Researcher: A helical tryptophan, with a second close by, marks this site on a bacterial ASCH domain-containing protein. Our binder is a 67-residue minibinder.

The target is: MNSRIGVIMGLDINNLPQKALSIRQPWAWLIVNGFKDVENRTWKTKYRGPVLVHASKKIDKHAYEWVEWKFGGSIKIPAPEQLDCGGIVGLTTIVDCIEEFSDSRWHALGACGFILKESKPLPFMPCNGRLGFFSIKYNSK

The starting binder is: MKFKYSKKAKKKYLEVLKEAKAEGATSVSDTMRVAVRHGVYPGQLDNADEIYAMSIDEAIAELEKEI

Predicted complex (target, then binder):
């Protein structure tokens, strides 16, 4: 018998990463809840491994329209005022970095797509973000 | 440059904008249906807000300069 909780989570809670990436809402929400499997950047990375998802203070208002058009209203994104911003909202794992395009519906035109697996939400931890990858220690309390 | 894409990607996006303009789009944000049809989304990048604030004619002209 295996532990469904351990397998589903994909990460040892005692081995959480210190590496974080700041992502605008609602994209951060879409990632940590398992809808969005690509993070789009103008820069590539060789990093492969777990990363904390930091929700920046900025909302991408056009994301709601794009998701509606792309998915026909099948994804119910919380209203902007209900989203956590300015802190850690979850974690994911970067498993690849693909330039230009991939098979994912979430890979933006011409972007370096960080391919994500094993995303999950975490309790919100307020903190400042930084450009690129940055270091922070997640503390659930 | 406002469009932080490869030259190949800029050419593809220009094609999308011109098609959307022909269908009546007046701003970059109006292009969503055409962009989705072509499997592209320009707006998750660091400068997406600047891009979405442009008129479609401004965006086309800027892309043509950058290509």
């Amino acid at each position: 018998m295996n532990s469904r909780i351990g397998v589903i989570m994909g990460l040892d809670i005692n081995n959480l990463p210190q590496k974080a990436l700041s992502i605008r809402q609602p994209w951060a929400w879409l990632i940590v809840n398992g809808f969005k499997d690509v993070e789009n950047r103008t820069w590539k990375t060789k990093y492969r491994g777990p990363v904390l998802v930091h929700a920046s203070k900025k909302i991408d208002k056009h994301a709601y329209e794009w998701v509606e058009w792309k998915f026909g209203g099948s994804i119910k994104i919380p209203a902007p005022e209900q989203l956590d911003c300015g802190g850690i909202v979850g974690l994911t794992t970067i498993v690849d970095c693909i330039e230009e395009f991939s098979d994912s519906r979430w890979h933006a035109l011409g972007a370096c797509g960080f391919i994500l697996k094993e995303s999950k939400p975490l309790p919100f931890m307020p903190c400042n973000g930084r450009l690129g990858f940055f270091s922070i220690k997640y503390n659930s309390k | 440059m406002k469009f932080k894409y490869s030259k190949k990607a800029k050419k593809k996006y220009l094609e999308v904008l011109k098609e959307a303009k022909a269908e009546g789009a007046t701003s970059v944000s109006d292009t969503m249906r055409v962009a989705v049809r072509h499997g592209v989304y320009p707006g998750q990048l660091d400068n997406a807000d600047e891009i979405y604030a442009m008129s479609i004619d401004e965006a086309i002209a800027e892309l043509e300069k950058e290509i």

Modeller: Every structure and binding effect here comes from computed models of the complex, not from measurement.

Researcher: The binder's loop residue Gln44 touches target Trp27 and hydrogen-bonds to target Asn40. Does Q44V disrupt association?

Modeller: No, predicted association is greatly promoted, and this becomes the incumbent, our best design so far. Val44 meets target Asn40 and Arg41, and binder Gly39 gains a backbone hydrogen bond with target Leu109, though binder Asp49 loses its salt bridge to target Arg24. A compact, branched side chain may seat the loop better.

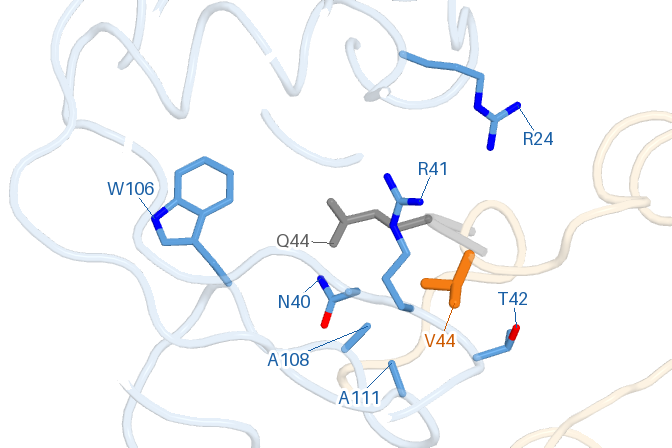
Q44V, old side chain gray and new orange, with target residues including Asn40 and Arg41 in blue. Throughout, dashed lines are the polar contacts of just the one model drawn; some don't hold up in repeat predictions, and the text doesn't count them.

Researcher: Met32, in the binder's second helix, lies against target Glu65 and Trp66. Does the M32F variant bind more tightly?

Modeller: No, much less tightly in the prediction. Phenylalanine reaches the same residues, so the contacts don't explain it. A rigid ring may fit less well than flexible methionine.

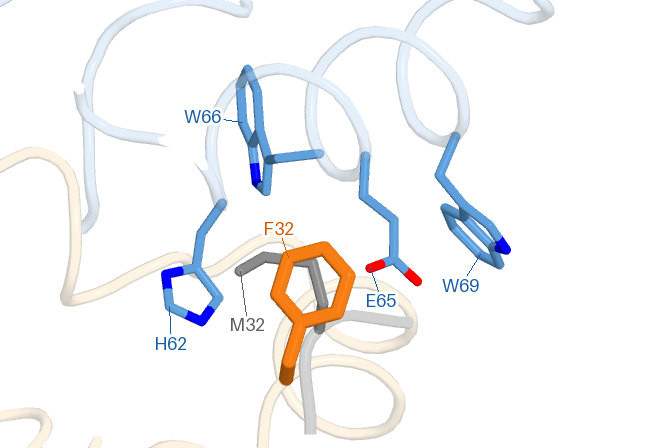
M32F beside target Glu65 and Trp66.

Researcher: Tyr52, in the binder's third helix, rests on target His62. Would Y52A improve our design?

Modeller: No, it is a large predicted setback. Alanine makes no lasting contact, and binder Tyr41 loses interactions with target Asp60 and Ala63. The ring probably helps hold that whole patch together.

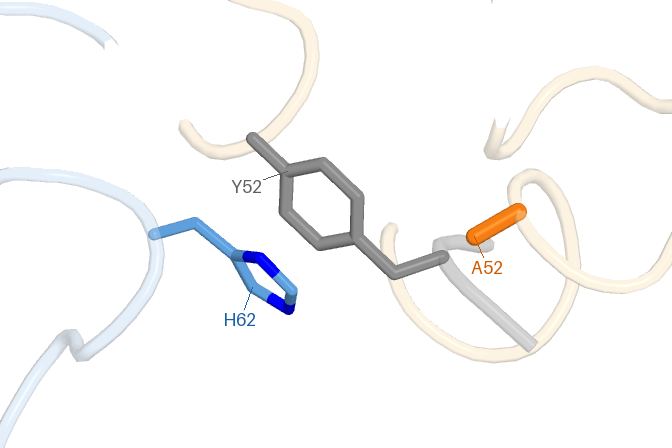
Y52A beside target His62.

Researcher: The next round pairs Y52H, at that His62 contact, with A48L, at a position in the same helix with no steady target contact. What is the expected effect?

Modeller: Binding is expected to diminish sharply, and the binder cannot be placed reliably. Either leucine's bulk or histidine's polarity could be responsible.

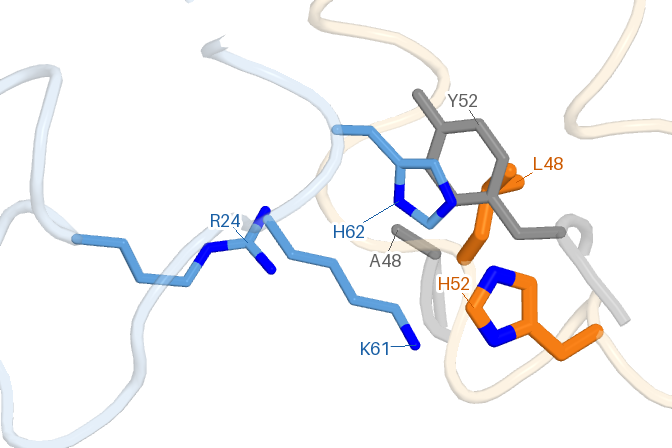
A48L and Y52H laid onto the incumbent's pose, near target Arg24, Lys61 and His62.

Researcher: Arg33, in the binder's second helix, leans on target Trp69. Would binding suffer with R33I?

Modeller: Yes, predicted binding suffers badly, with no dependable pose. A long, positively charged side chain can lie along a tryptophan ring in a way isoleucine probably cannot.

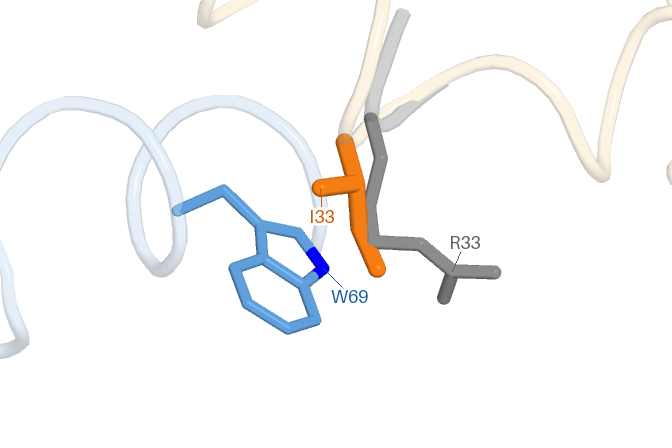
R33I beside target Trp69.

Researcher: The binder's loop residue Val40 contacts target Leu109. Is V40N a gain-of-affinity mutation?

Modeller: No, modelled affinity falls steeply. The pose shifts, Asn40 only grazes Leu109 and nearby target residues, and the binder's second helix loses contacts with target Glu65 and Trp66. A polar amide seems a poor partner for leucine.

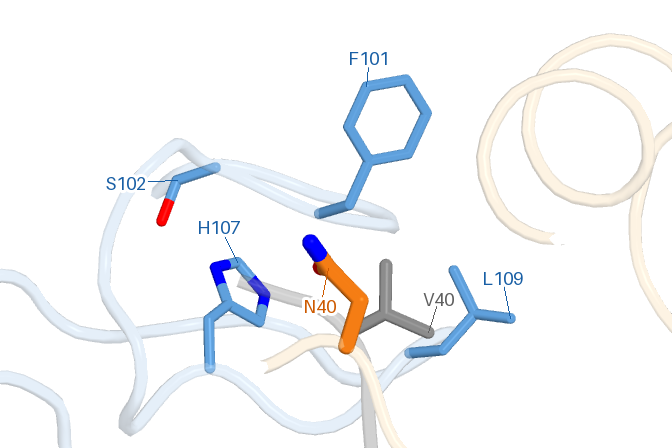
V40N, with the old binder laid onto the new pose, near target Phe101, His107 and Leu109.

Researcher: R33L changes the partner of target Trp69, while L45E changes a binder loop residue that brushes target Thr42. Do they disrupt association?

Modeller: Yes, predicted association is severely disrupted, leaving no credible pose. That echoes the isoleucine result at position 33, but the glutamate may contribute too.

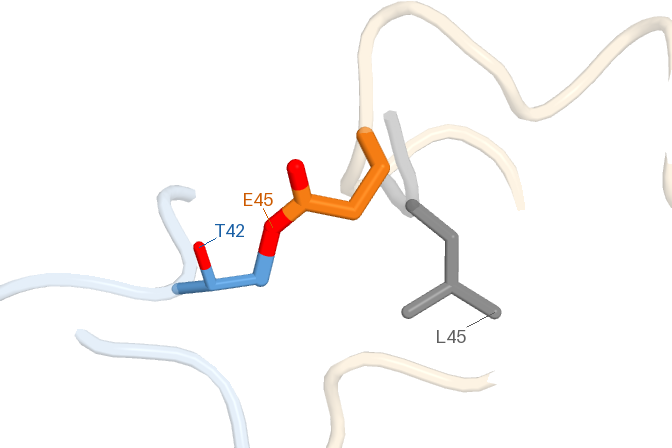
L45E beside target Thr42.

Researcher: The binder's loop residue Tyr41 touches target Trp27 and Trp66, and hydrogen-bonds to target Asp60 and the Ala63 backbone. Does the Y41N variant bind more tightly?

Modeller: No, it is predicted to bind far less tightly, and its placement is uncertain. Asparagine presumably lacks both the ring to meet the tryptophans and the reach for those bonds.

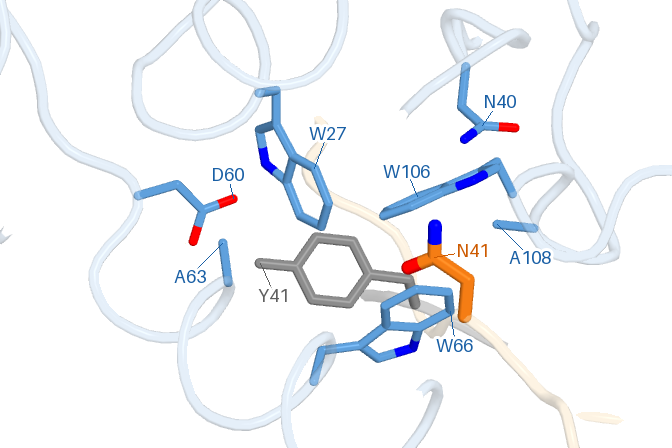
Y41N laid onto the incumbent's pose, near target Trp27, Asp60, Ala63 and Trp66.

Researcher: The incumbent still carries only Q44V. Would adding R33K and Y52F, facing target Trp69 and His62 respectively, improve it?

Modeller: Yes, a predicted improvement, and both are carried forward. Each keeps its partner, with lysine preserving the charge and phenylalanine the ring. The contacts don't explain the gain, and this round cannot assign the credit.

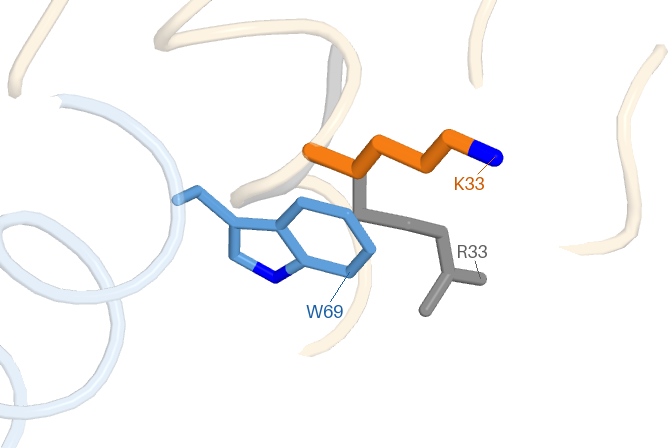
R33K beside target Trp69.

Researcher: Binder Val44 sits against target Asn40. What should we expect from V44S?

Modeller: Expect greatly diminished binding, with no trustworthy pose. Since both serine and glutamine fare worse than valine, nonpolar surface seems to matter here more than smallness.

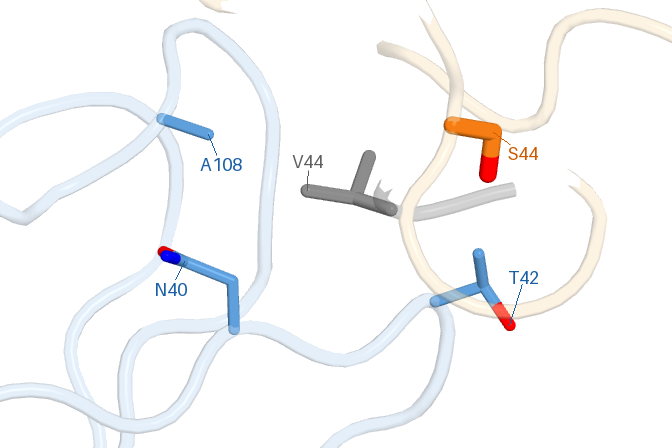
V44S near target Asn40, Thr42 and Ala108.

Researcher: If F52R replaces the binder's ring against target His62, does binding suffer?

Modeller: Yes, computed binding suffers heavily, and no reliable arrangement emerges. Arginine's charged, flexible chain is probably a poor substitute for the ring.

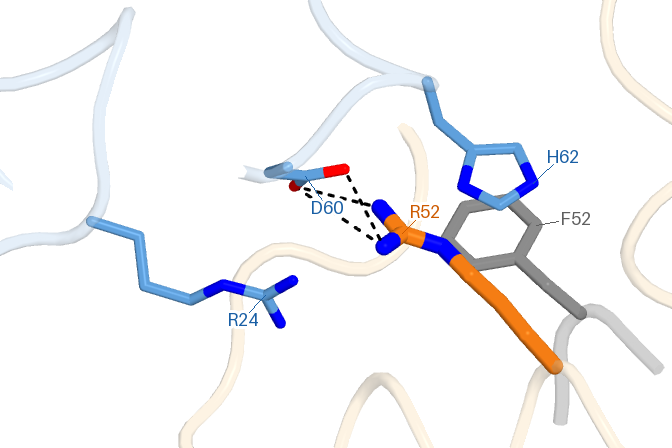
F52R near target Arg24, Asp60 and His62.

Researcher: Binder Lys33 touches target Trp69, and Asp49, in the binder's third helix, forms a salt bridge with target Arg24 in this incumbent. Do K33S and D49L together gain affinity?

Modeller: No, predicted affinity drops greatly, and the pose is unresolved. Losing the tryptophan contact, the salt bridge or both could explain it.

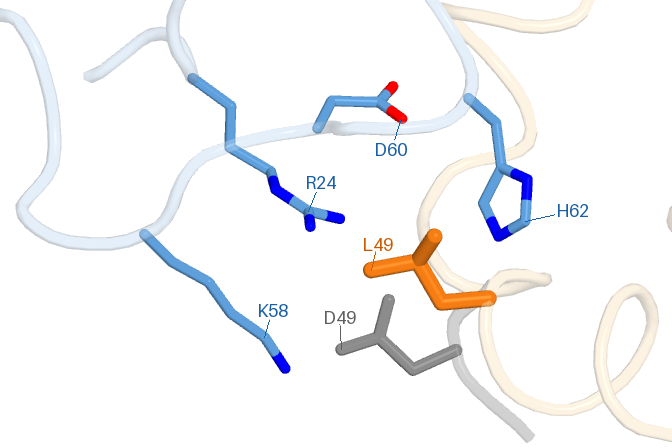
D49L laid onto the incumbent's pose, near target Arg24 and Lys58.

Researcher: The binder's loop residue Pro42 has no persistent target contact. Does P42F disrupt association?

Modeller: No, modelled association is strongly promoted, making this the incumbent. Phe42 has no steady target contact either, but binder Tyr13 now touches target Leu109 and hydrogen-bonds to its backbone, while binder Val40 loses its contact there. The benefit looks indirect, perhaps because replacing proline lets the loop settle differently.

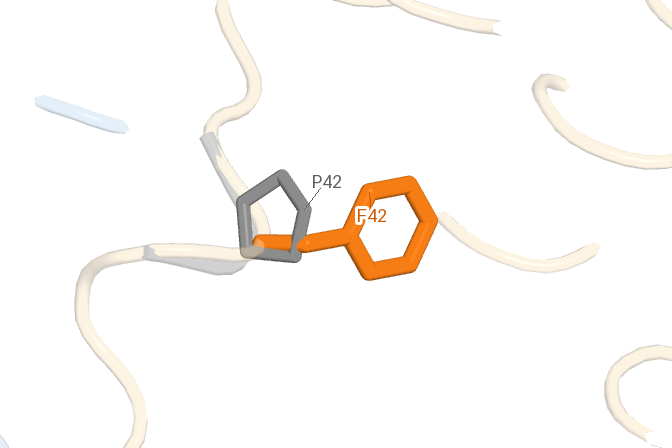
P42F, with no target residue close enough to be drawn.

Researcher: Now take K33R with F52R, again at the contacts with target Trp69 and His62. Does that variant bind more tightly?

Modeller: No, less tightly by prediction. Arg33 keeps the tryptophan contact, and Arg52 touches and hydrogen-bonds to His62. However, binder Met32 loses target Trp69 and binder Tyr41 loses His62, so the new bond may not repay the disturbed packing.

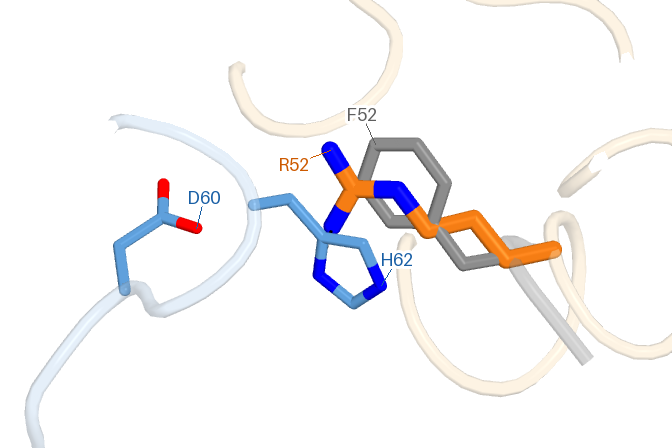
F52R near target Asp60 and His62.

Researcher: Binder Leu45 only skims target Thr42. Would swapping to the L45S variant help?

Modeller: No, it is a lateral change in the prediction, so the incumbent stays. Serine skims Thr42 too, while contacts elsewhere come and go. This side chain seems to contribute little.

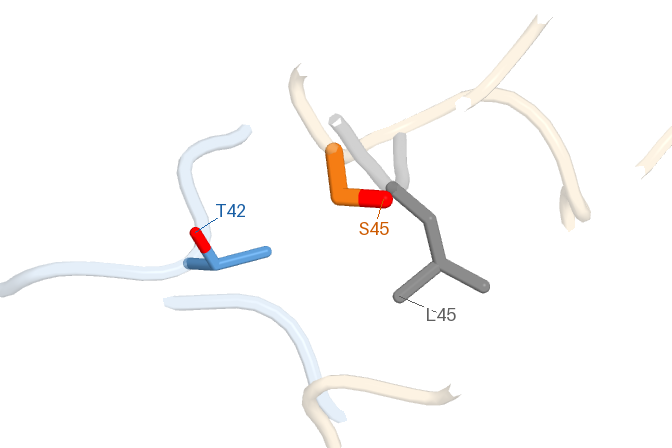
L45S beside target Thr42.

Researcher: What is the expected effect of K33R alone, where binder Lys33 meets target Trp69?

Modeller: Essentially none is expected, and lysine stays. Arginine makes the same contact, so either long cation seems to serve. That points to F52R as the cause of the loss when those two are paired. It also suggests that Y52F drives the earlier gain, although that round precedes P42F.

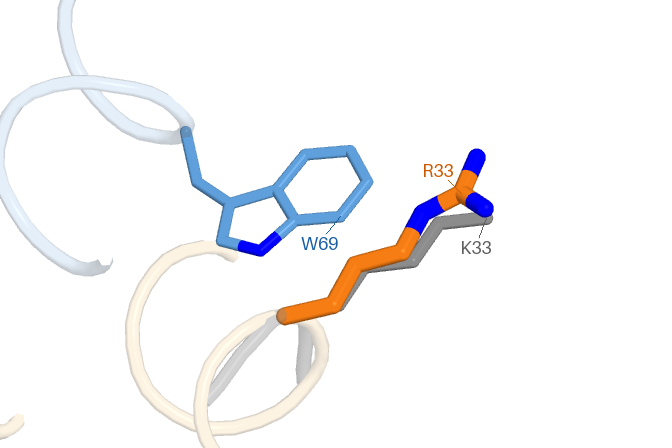
K33R beside target Trp69.

Researcher: Which design is best overall?

Modeller: The one carrying Q44V, R33K, Y52F and P42F. Its predicted binding is far better than the starting design's, and its interface is modelled with confidence.

Its sequence is: MKFKYSKKAKKKYLEVLKEAKAEGATSVSDTMKVAVRHGVYFGVLDNADEIFAMSIDEAIAELEKEI

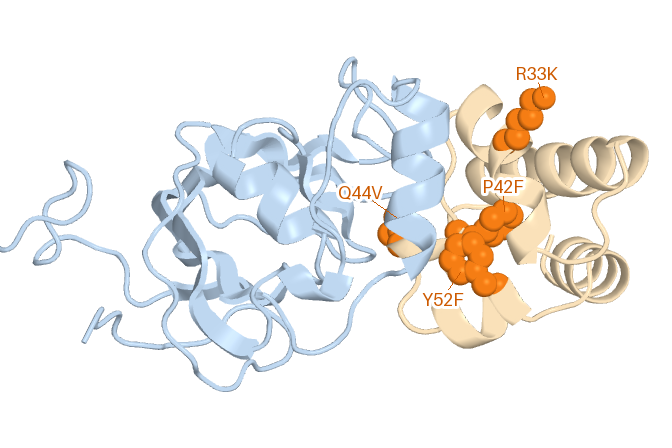
The final complex, target pale blue and binder pale orange, with side chains that differ from the start as orange spheres.

Researcher: What does this target want from a binder?

Modeller: The predictions favor close packing around the target's aromatic residues. Binder Tyr41 meets Trp27, His62 and Trp66 while hydrogen-bonding to Asp60 and the Ala63 backbone. Binder position 32 prefers methionine to phenylalanine beside Trp66, position 33 wants lysine or arginine against Trp69, and position 52 wants phenylalanine or tyrosine against His62.

In the binder's loop, they favor valine at 40 and 44 and phenylalanine at 42, with binder Tyr13 and Gly39 holding target Leu109. Position 45 tolerates serine. Binder Asp49, which pairs with target Lys58 in the final design, seems worth keeping, though it is never changed alone. The predictions argue against polar amides at 40 or 44, serine at 44, isoleucine at 33, and removing the ring at 41 or 52.